# Antibody replacements against a plasmid stabilization protein

The target was a plasmid stabilization protein from Coriobacteriia, or possibly one domain of it. Its binding site spanned helices, strands and loops, with a mix of hydrophobic and charged side chains.

Target sequence: MGRVMTTLKPVYRPRASYDIESVVAYIGHVLDSPNAARAWYEQMKGAVSLLCQNPDLGRPFEDDRLALKDRRSFLVGKYRLFYSYSADTLTVWRVVHTSQDMDDYALVDLVD

Starting antibody Fv: VH: QVQLQESGAGLVKPSETLSLTCGVAGGSISGADLSWIRQPPGKGLEWIGEISRPGKPNYNPSLKSRVTISVDTSKSQFSLKLSSVTAADTAVYYCARGAFDPKTGEYDYYWGQGTLVTVSS VL: DIQMTQSPSILSASVGDRVTITCRASQSKYNEFAWYQQKPGKAPTLVIYDATHLYSGVPSRFSGTESGTEFTLTISSLQPDDFATYYCQQEYKGQITFGQGTKLEIK

A model of the two together, with the target as the first chain:
């Protein structure tokens, strides 16, 4: 089973973990919909796993106000997952609902 | 495979309420995007509304005052009510369900077959 | 809020032709953009999502582009199965808008 490609290891930035936990808590507790929250979480977890196998699936994310050119986005239903990757890791920066203005939130938390 | 089926009365009198139900088989409606779309005969598609978060529907502004979308997860169904109908509401009505598929990385958005509702005296 | 102008309304073409259908949005911001195909008596089916991404199972002769407020669907070599009506669809802040449709007819 030799492979040329290496499956990347996911690393979540603190804000990305907060994003995910906030959505799960909102759907599960505020909306009283634990099955929907569980389904959403499984979709998000599956998306990260897929990107770890195929990190170029997302689109390059570019913004003139962002000097970094290695950020990418991947559409997961009504959410965009912002990430970058290296030789051995995939870094998840943010997970945000597509109805939110990407310019406002994408710039603040896409850098260390 | 996900299958959707619209059901409800095909004939509605003017000023009454149009009521449709969409049954979903082969997939969960929890965590899915659930939509209603209509198409007057021989005309284009018009989005009616969608519910992606329980209790948080988004409606077409031109219909918002007359539209209610609701979900019954225990029956795997979601519903459309459109009040105060006129002949202009005659259309084929479609339900649709969308969800991200982590196996393919794609958004699977399936439509029902559609059901004609005629508004006539 | 978002207006979509789809052109042409009717497109007559022959098998083997390259055809392009255009949607112009009233603004360049969007959350999601898709193209649908609809055959008579049937529900629409997805062709392109996220503006340029080909849905699995759709032939590679279909492609989508975006530039500013202009979105295109191109069929590089028209086949008999491609004669249908095509709709663009945009989503912005939870609001969904369809273009008026393009009926692609055999010449």
């Amino acid at each position: 089973m030799g492979r040329v490609m290496t499956t990347l290891k996911p690393v979540y930035r603190p804000r990305a973990s907060y994003d995910i936990e906030s959505v799960v808590a909102y759907i599960g507790h505020v909306l009283d919909s634990p099955n929907a929250a569980r389904a959403w979480y499984e979709q998000m977890k599956g998306a990260v796993s897929l990107l770890c196998q195929n990190p170029d699936l997302g689109r390059p994310f570019e913004d003139d106000r962002l000097a970094l050119k290695d950020r990418r986005s991947f559409l997961v239903g009504k959410y965009r997952l912002f990430y970058s990757y290296s030789a051995d890791t995939l870094t998840v920066w943010r997970v945000v609902h597509t109805s939110q203005d990407m310019d406002d939130y994408a710039l603040v938390d896409l850098v260390d | 495979q996900v299958q959707l089926q619209e059901s409800g009365a095909g004939l509605v009198k003017p000023s009454e309420t149009l009521s449709l139900t969409c049954g979903v088989a082969g997939g969960s409606i929890s965590g899915a995007d659930l939509s209603w779309i209509r198409q007057p005969p021989g005309k284009g598609l018009e989005w009616i509304g969608e519910i992606s978060r329980p209790g948080k529907p988004n409606y077409n502004p031109s219909l918002k005052s007359r539209v209610t979308i609701s979900v019954d997860t225990s029956k795997s169904q979601f519903s459309l009510k459109l009040s105060s109908v006129t002949a202009a509401d005659t259309a084929v009505y479609y339900c649709a369900r969308g969800a991200f598929d982590p196996k393919t990385g794609e958004y699977d958005y399936y439509w029902g077959q559609g059901t004609l509702v005629t508004v006539s005296s | 809020d978002i207006q979509m102008t789809q052109s042409p309304s009717i497109l007559s073409a022959s098998v083997g032709d390259r055809v392009t259908i255009t949607c112009r949005a009233s603004q360049s911001k969007y959350n999601e953009f898709a193209w649908y195909q609809q055959k008579p008596g049937k529900a629409p089916t997805l062709v392109i999502y996220d503006a340029t991404h080909l849905y699995s199972g759709v032939p590679s002769r279909f492609s989508g582009t975006e530039s500013g407020t202009e979105f295109t669907l191109t069929i590089s070599s028209l086949q008999p199965d491609d004669f249908a009506t095509y709709y663009c669809q945009q989503e912005y802040k939870g609001q969904i808008t369809f273009g008026q449709g393009t009926k692609l007819e055999i010449k």

Every structure here, like every gain, loss or tie, was computed rather than measured. Numbering runs sequentially along each chain. Antibody residues are labelled heavy or light, and all others belong to the target. Each mutant was built on, and compared with, the best design so far: the incumbent.

## Heavy phenylalanine 100 to valine, light aspartate 50 to tyrosine

Heavy Val100 with light Tyr50 was predicted to weaken binding greatly. In CDR-H3, heavy Phe100 had rested against the target's Gln43, Ala47, Phe74 and Val76, while light Asp50 in CDR-L2 formed salt bridges with Arg59 and Arg80. The mutant could not be placed reliably on the target. Losing the ring, the charge or both could have been responsible.

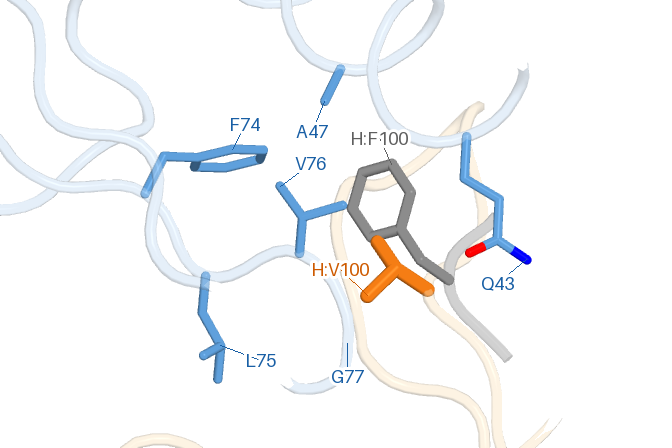
Heavy phenylalanine 100 (gray) to valine (orange), overlaid on the incumbent, with the target's Ala47, Phe74 and Val76 in blue. Throughout, dashed lines are the polar contacts of just the one model drawn; the text goes by what most predictions agree on, which may be fewer bonds.

## Heavy serine 30 to threonine, heavy proline 54 to phenylalanine

Together, heavy Thr30 and heavy Phe54 were predicted to destabilize the complex severely. Heavy Ser30 in CDR-H1 had only grazed Ala36, and heavy Pro54 in CDR-H2 lay against Leu31. Trading a rigid proline for a bulky aromatic may have disturbed CDR-H2, but no dependable structure emerged.

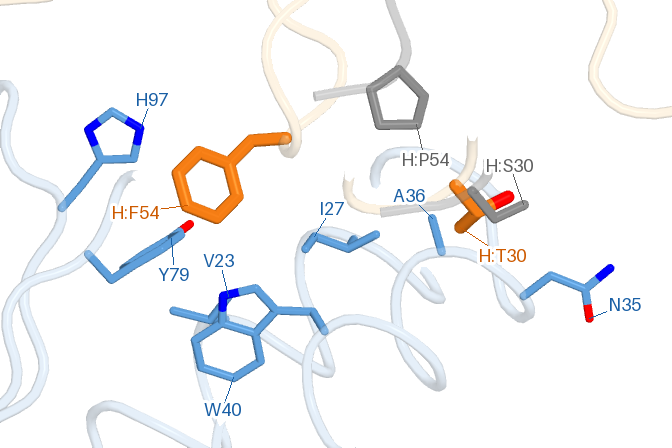
Heavy serine 30 to threonine and proline 54 to phenylalanine, overlaid on the incumbent near Ile27, Ala36 and Trp40.

## Heavy glycine 31 to aspartate, heavy proline 54 to asparagine

Predicted binding weakened sharply with heavy Asp31 and heavy Asn54. Heavy Gly31 had brushed Ala39 and Gln43, and heavy Pro54 had offered Leu31 a nonpolar surface. Glycine and proline both shape loops, so either loss could have mattered. The new contacts remained uncertain.

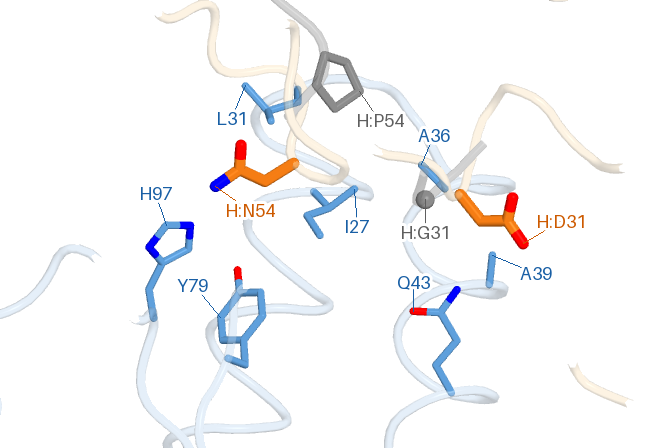
Heavy glycine 31 to aspartate and proline 54 to asparagine, superimposed on the incumbent near Leu31, Ala39 and Gln43.

## Heavy lysine 56 to valine

Valine at heavy 56 was predicted to strengthen binding, and this mutant became the incumbent. Both old and new side chains met Leu31, but valine probably suited that hydrophobic neighbour better, being compact and uncharged. Nearby in CDR-H2, heavy Ser52 gained contact with Lys78.

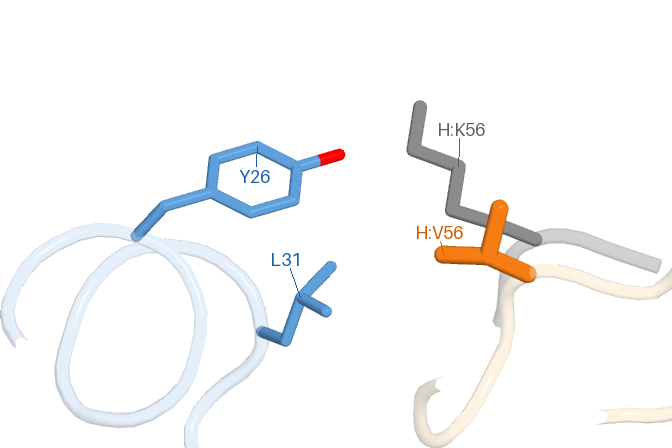
Heavy lysine 56 to valine beside Tyr26 and Leu31.

## Heavy arginine 53 to glutamine

Glutamine at heavy 53 was predicted to destabilize the complex. The CDR-H2 arginine had leaned on Tyr26, whereas glutamine found no lasting partner, perhaps for lack of reach. A new contact between heavy Pro54 and Ile27 apparently did not compensate.

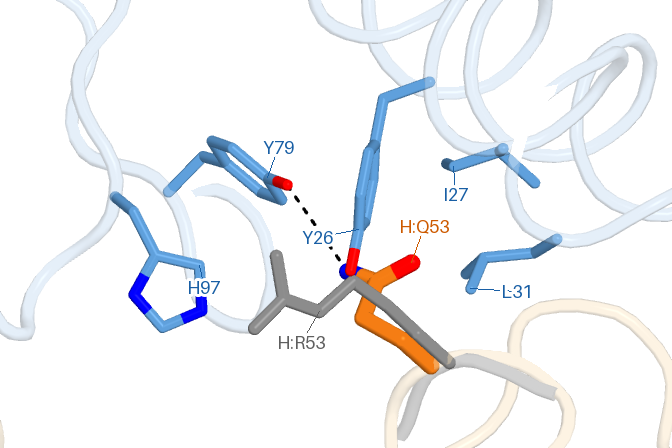
Heavy arginine 53 to glutamine near Tyr26, Ile27 and His97.

## Light histidine 53 to isoleucine

With isoleucine at light 53, predicted binding was essentially unchanged, and the incumbent stayed. Either side chain lay against Arg59, suggesting that this CDR-L2 contact did not depend on histidine's ring or polarity.

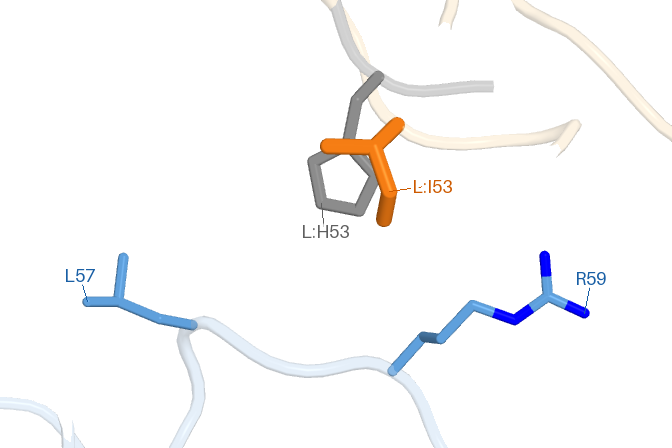
Light histidine 53 to isoleucine beside Leu57 and Arg59.

## Heavy arginine 53 to serine

Serine at heavy 53 was predicted to weaken binding. It gave up Tyr26 without forming a stable alternative, and heavy Ser52 lost Lys78. As with glutamine, a shorter, neutral side chain seemed unable to span the gap.

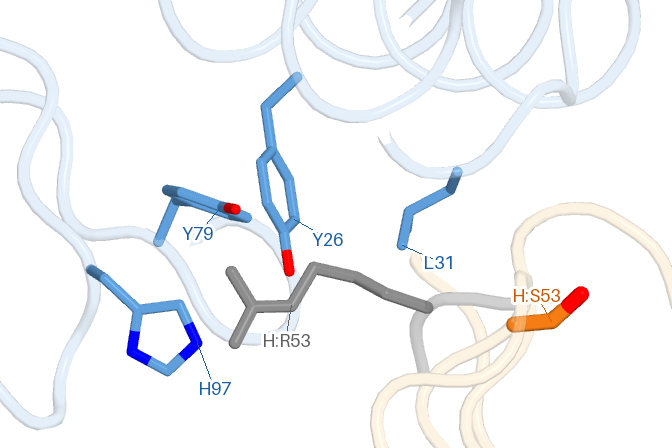
Heavy arginine 53 to serine near Tyr26, Tyr79 and His97.

## Heavy serine 52 to arginine, heavy tyrosine 107 to proline

The pairing of heavy Arg52 and heavy Pro107 was predicted to destabilize the complex greatly. Heavy Ser52 had contacted Lys78, and heavy Tyr107 had covered Gly77. No trustworthy binding arrangement was found. Arginine might have repelled Lys78, while proline removed an aromatic surface and could have bent CDR-H3.

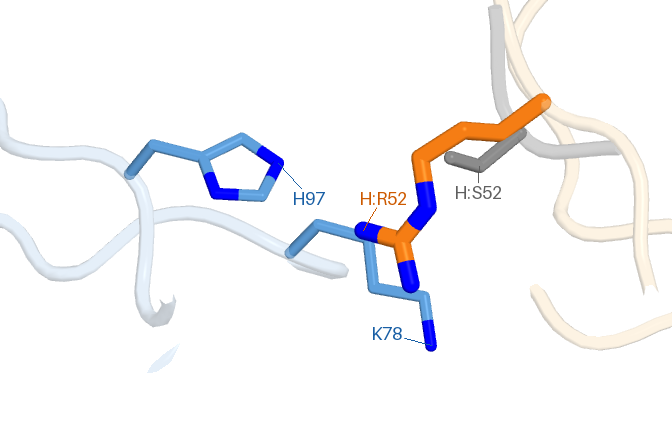
Heavy serine 52 to arginine, overlaid on the incumbent beside Lys78 and His97.

## Heavy glycine 31 to asparagine

Asparagine at heavy 31 weakened predicted binding. Glycine had skimmed Ala36, Ala39 and Gln43, and asparagine made similarly faint contact with Ala39, Trp40 and Gln43. The added bulk may have shifted neighbouring CDR-H2: heavy Ser52 lost Lys78, heavy Arg53 lost Tyr26, and heavy Pro54 traded Ser33 for Ile27.

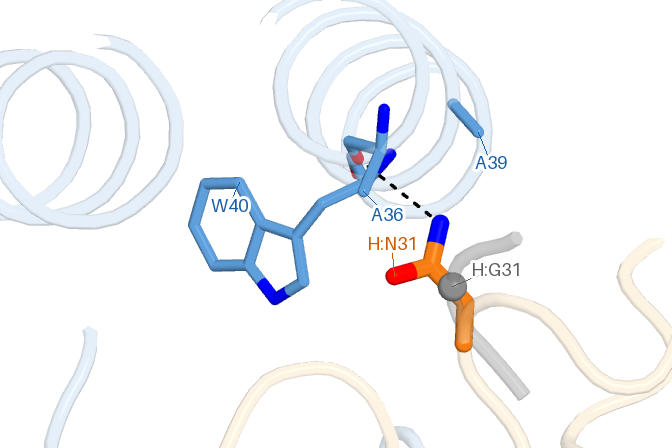
Heavy glycine 31 to asparagine facing Ala36, Ala39 and Trp40.

## Heavy glutamate 50 to histidine, heavy proline 102 to glutamine

Much weaker binding was predicted for heavy His50 with heavy Gln102. Heavy Glu50 in CDR-H2 had formed a salt bridge with Lys78, and heavy Pro102 in CDR-H3 had sat against Gly46. The mutant's placement was unresolved. Losing the negative charge was a plausible cause, though inseparable from losing the proline.

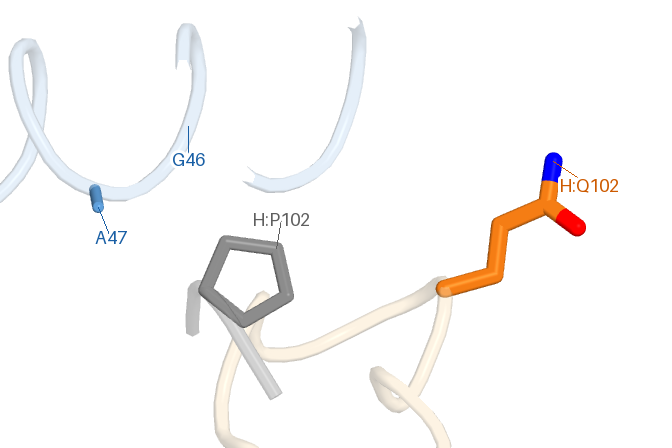
Heavy proline 102 to glutamine, superimposed on the incumbent near Gly46 and Ala47.

## Heavy glutamate 50 to serine, heavy proline 54 to glycine

Heavy Ser50 and heavy Gly54 were jointly predicted to destabilize the complex severely. They removed the glutamate paired with Lys78 and the proline that now rested on Ser33 and Ala36. Glycine may also have loosened the loop, although the model was too uncertain to tell.

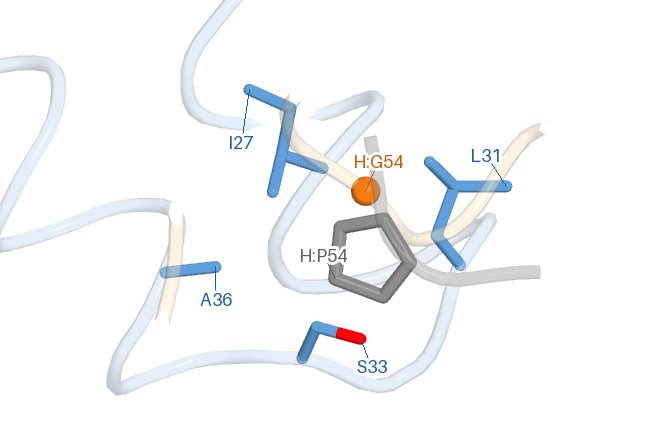
Heavy proline 54 to glycine, overlaid on the incumbent near Leu31, Ser33 and Ala36.

## Heavy valine 56 to tryptophan

Tryptophan at heavy 56 was predicted to weaken binding greatly. Where valine had nestled against Leu31, the indole merely grazed Tyr26. Heavy Ser52 also lost Lys78, and heavy Arg53 lost Tyr26. The position appeared to favor a compact shape as well as hydrophobicity.

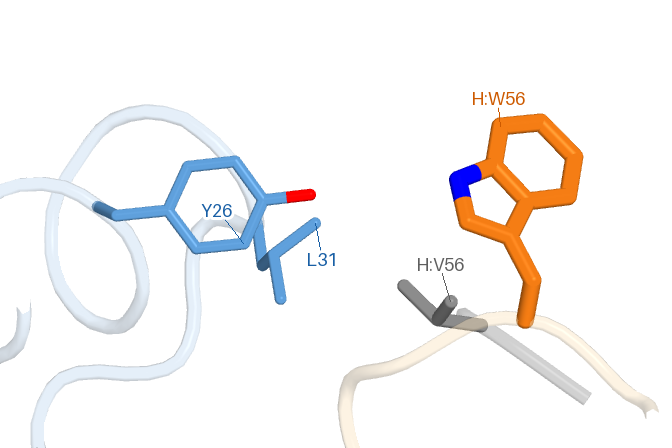
Heavy valine 56 to tryptophan beside Tyr26 and Leu31.

## Heavy glutamate 50 to tryptophan

On its own, tryptophan at heavy 50 was predicted to destabilize the complex drastically, leaving no credible bound structure. It could not reproduce the salt bridge to Lys78. Every mutant lacking this glutamate fared badly, consistent with a need for its charge, though bulk may have contributed here.

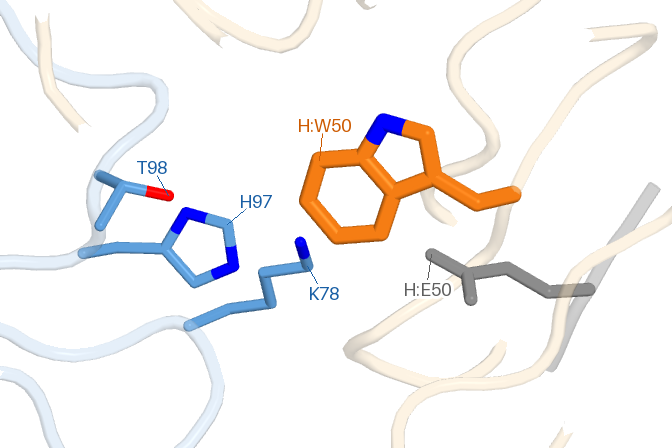
Heavy glutamate 50 to tryptophan near Lys78, His97 and Thr98.

## Heavy phenylalanine 100 to tryptophan

Enlarging heavy 100 to tryptophan was predicted to weaken binding. It kept phenylalanine's contacts with Ala47, Phe74 and Val76 and added Gln43, Gly46 and Leu50, but heavy Pro102 lost Gly46. The larger ring touched more of the target, perhaps at the cost of crowding its own loop.

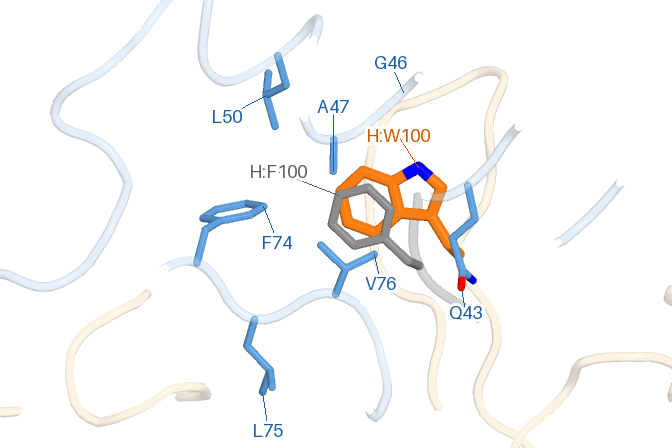
Heavy phenylalanine 100 to tryptophan among Gly46, Ala47, Leu50, Phe74 and Val76.

## Heavy aspartate 33 to proline

A less stable complex was predicted with proline at heavy 33. This CDR-H1 position still touched Lys78 but no longer offered an opposite charge. Its neighbours rearranged, suggesting an altered fit. Heavy Ser30 and heavy Ser52 gained hydrogen bonds to Ser33 and His97 respectively, heavy Arg53 moved from Tyr26 to Gln100, heavy Pro54 lost Ser33, and heavy Val56 lost Leu31.

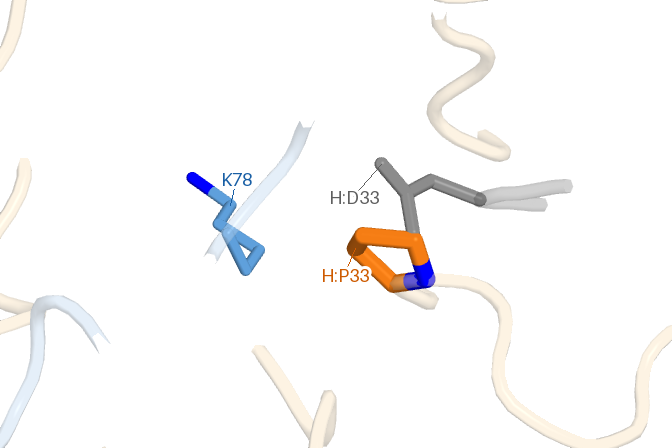
Heavy aspartate 33 to proline beside Lys78.

## Heavy serine 52 to aspartate, light tyrosine 30 to histidine

Heavy Asp52 with light His30 was predicted to stabilize the complex, and both replacements were carried forward. The aspartate kept serine's contact with Lys78, brought a complementary charge and hydrogen-bonded to His97. In CDR-L1, light 30 exchanged a glancing contact with Arg59 for one with Met102.

Heavy Arg53 left Tyr26 to hydrogen-bond with His97, and heavy Pro102 gained Glu42 and Gln43, while heavy Tyr107 lost Gly77 and light His53 lost Arg59. The aspartate offered the clearer chemical rationale, but neither replacement was tested alone.

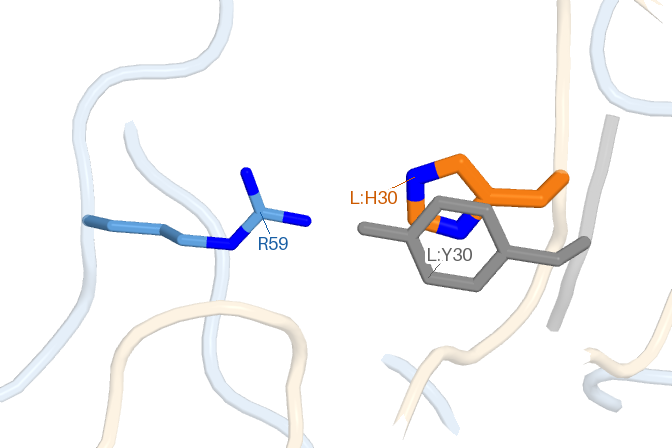
Light tyrosine 30 to histidine near Arg59.

## Light asparagine 31 to tyrosine

Tyrosine at light 31 was predicted to strengthen binding and joined the incumbent. The CDR-L1 asparagine had engaged Arg80 and Thr98 in the starting design but by now had no consistent partner. Tyrosine hydrogen-bonded to Arg59 through its own backbone, so the ring's benefit may have been indirect. Heavy Tyr107 settled against Leu75 and gained hydrogen bonds to the backbone of Leu75 and Val76, while light Asp50 lost its packing against Arg59 but kept the salt bridge.

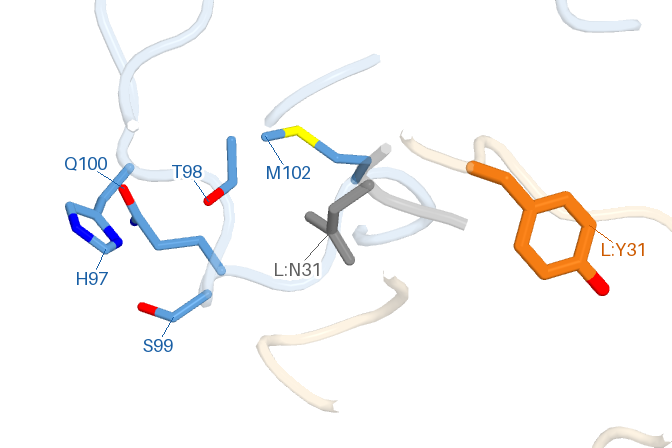
Light asparagine 31 to tyrosine near Thr98, Gln100 and Met102.

## Heavy aspartate 33 to tryptophan, light isoleucine 96 to arginine

Combining heavy Trp33 and light Arg96 was predicted to weaken binding. Tryptophan retained contact with Lys78 and reached Gly77, but removed an acid. In CDR-L3, arginine put a positive charge near Lys78, which isoleucine had only brushed. Both plausibly made that lysine less welcome. Elsewhere, heavy Phe100 lost Gln43, heavy Pro102 lost Glu42, and light His30 traded Asp63 for Arg59, Ser73 and Arg80.

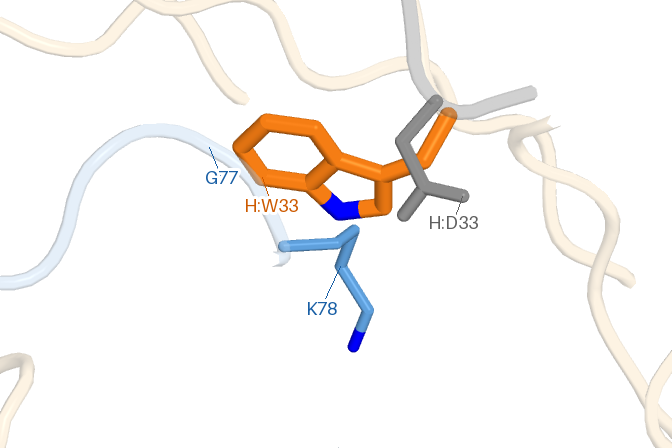
Heavy aspartate 33 to tryptophan beside Gly77 and Lys78.

## The final design and what the target favors

The best design combined heavy lysine 56 to valine, heavy serine 52 to aspartate, light tyrosine 30 to histidine and light asparagine 31 to tyrosine. Together they were predicted to strengthen binding greatly over the start.

Final sequence: VH: QVQLQESGAGLVKPSETLSLTCGVAGGSISGADLSWIRQPPGKGLEWIGEIDRPGVPNYNPSLKSRVTISVDTSKSQFSLKLSSVTAADTAVYYCARGAFDPKTGEYDYYWGQGTLVTVSS VL: DIQMTQSPSILSASVGDRVTITCRASQSKHYEFAWYQQKPGKAPTLVIYDATHLYSGVPSRFSGTESGTEFTLTISSLQPDDFATYYCQQEYKGQITFGQGTKLEIK

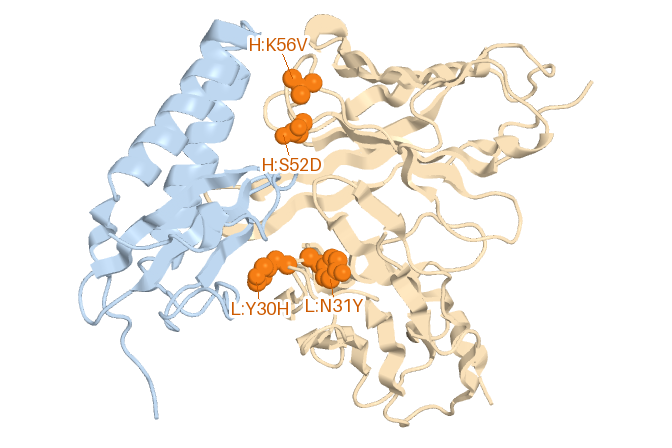
The final complex, with the target in pale blue, the antibody in pale orange and the replaced side chains as orange spheres.

The predictions favored acids facing the target's positive charges. Lys78 formed salt bridges with heavy Glu50 and light Glu91, with heavy Asp33 and heavy Asp52 alongside. Light Asp50 bridged Arg59 and Arg80, supported by light Glu66 and light Glu32 respectively.

Elsewhere they favored well-fitted shapes: phenylalanine at heavy 100 against Ala47, Phe74 and Val76, a small hydrophobic residue at heavy 56 against Leu31, and a long arginine at heavy 53, which finally reached Ile27 and His97. Tyrosine was preferred at light 31, and heavy Tyr107 hydrogen-bonded along the backbone from Leu75 to Gly77. The prolines at heavy 54 and 102 seemed worth keeping, though each was replaced only alongside another residue.

By these predictions, the changes to avoid were removing acids or adding positive charge around Lys78, shortening heavy 53, enlarging heavy Gly31, and putting tryptophan at heavy 56 or 100.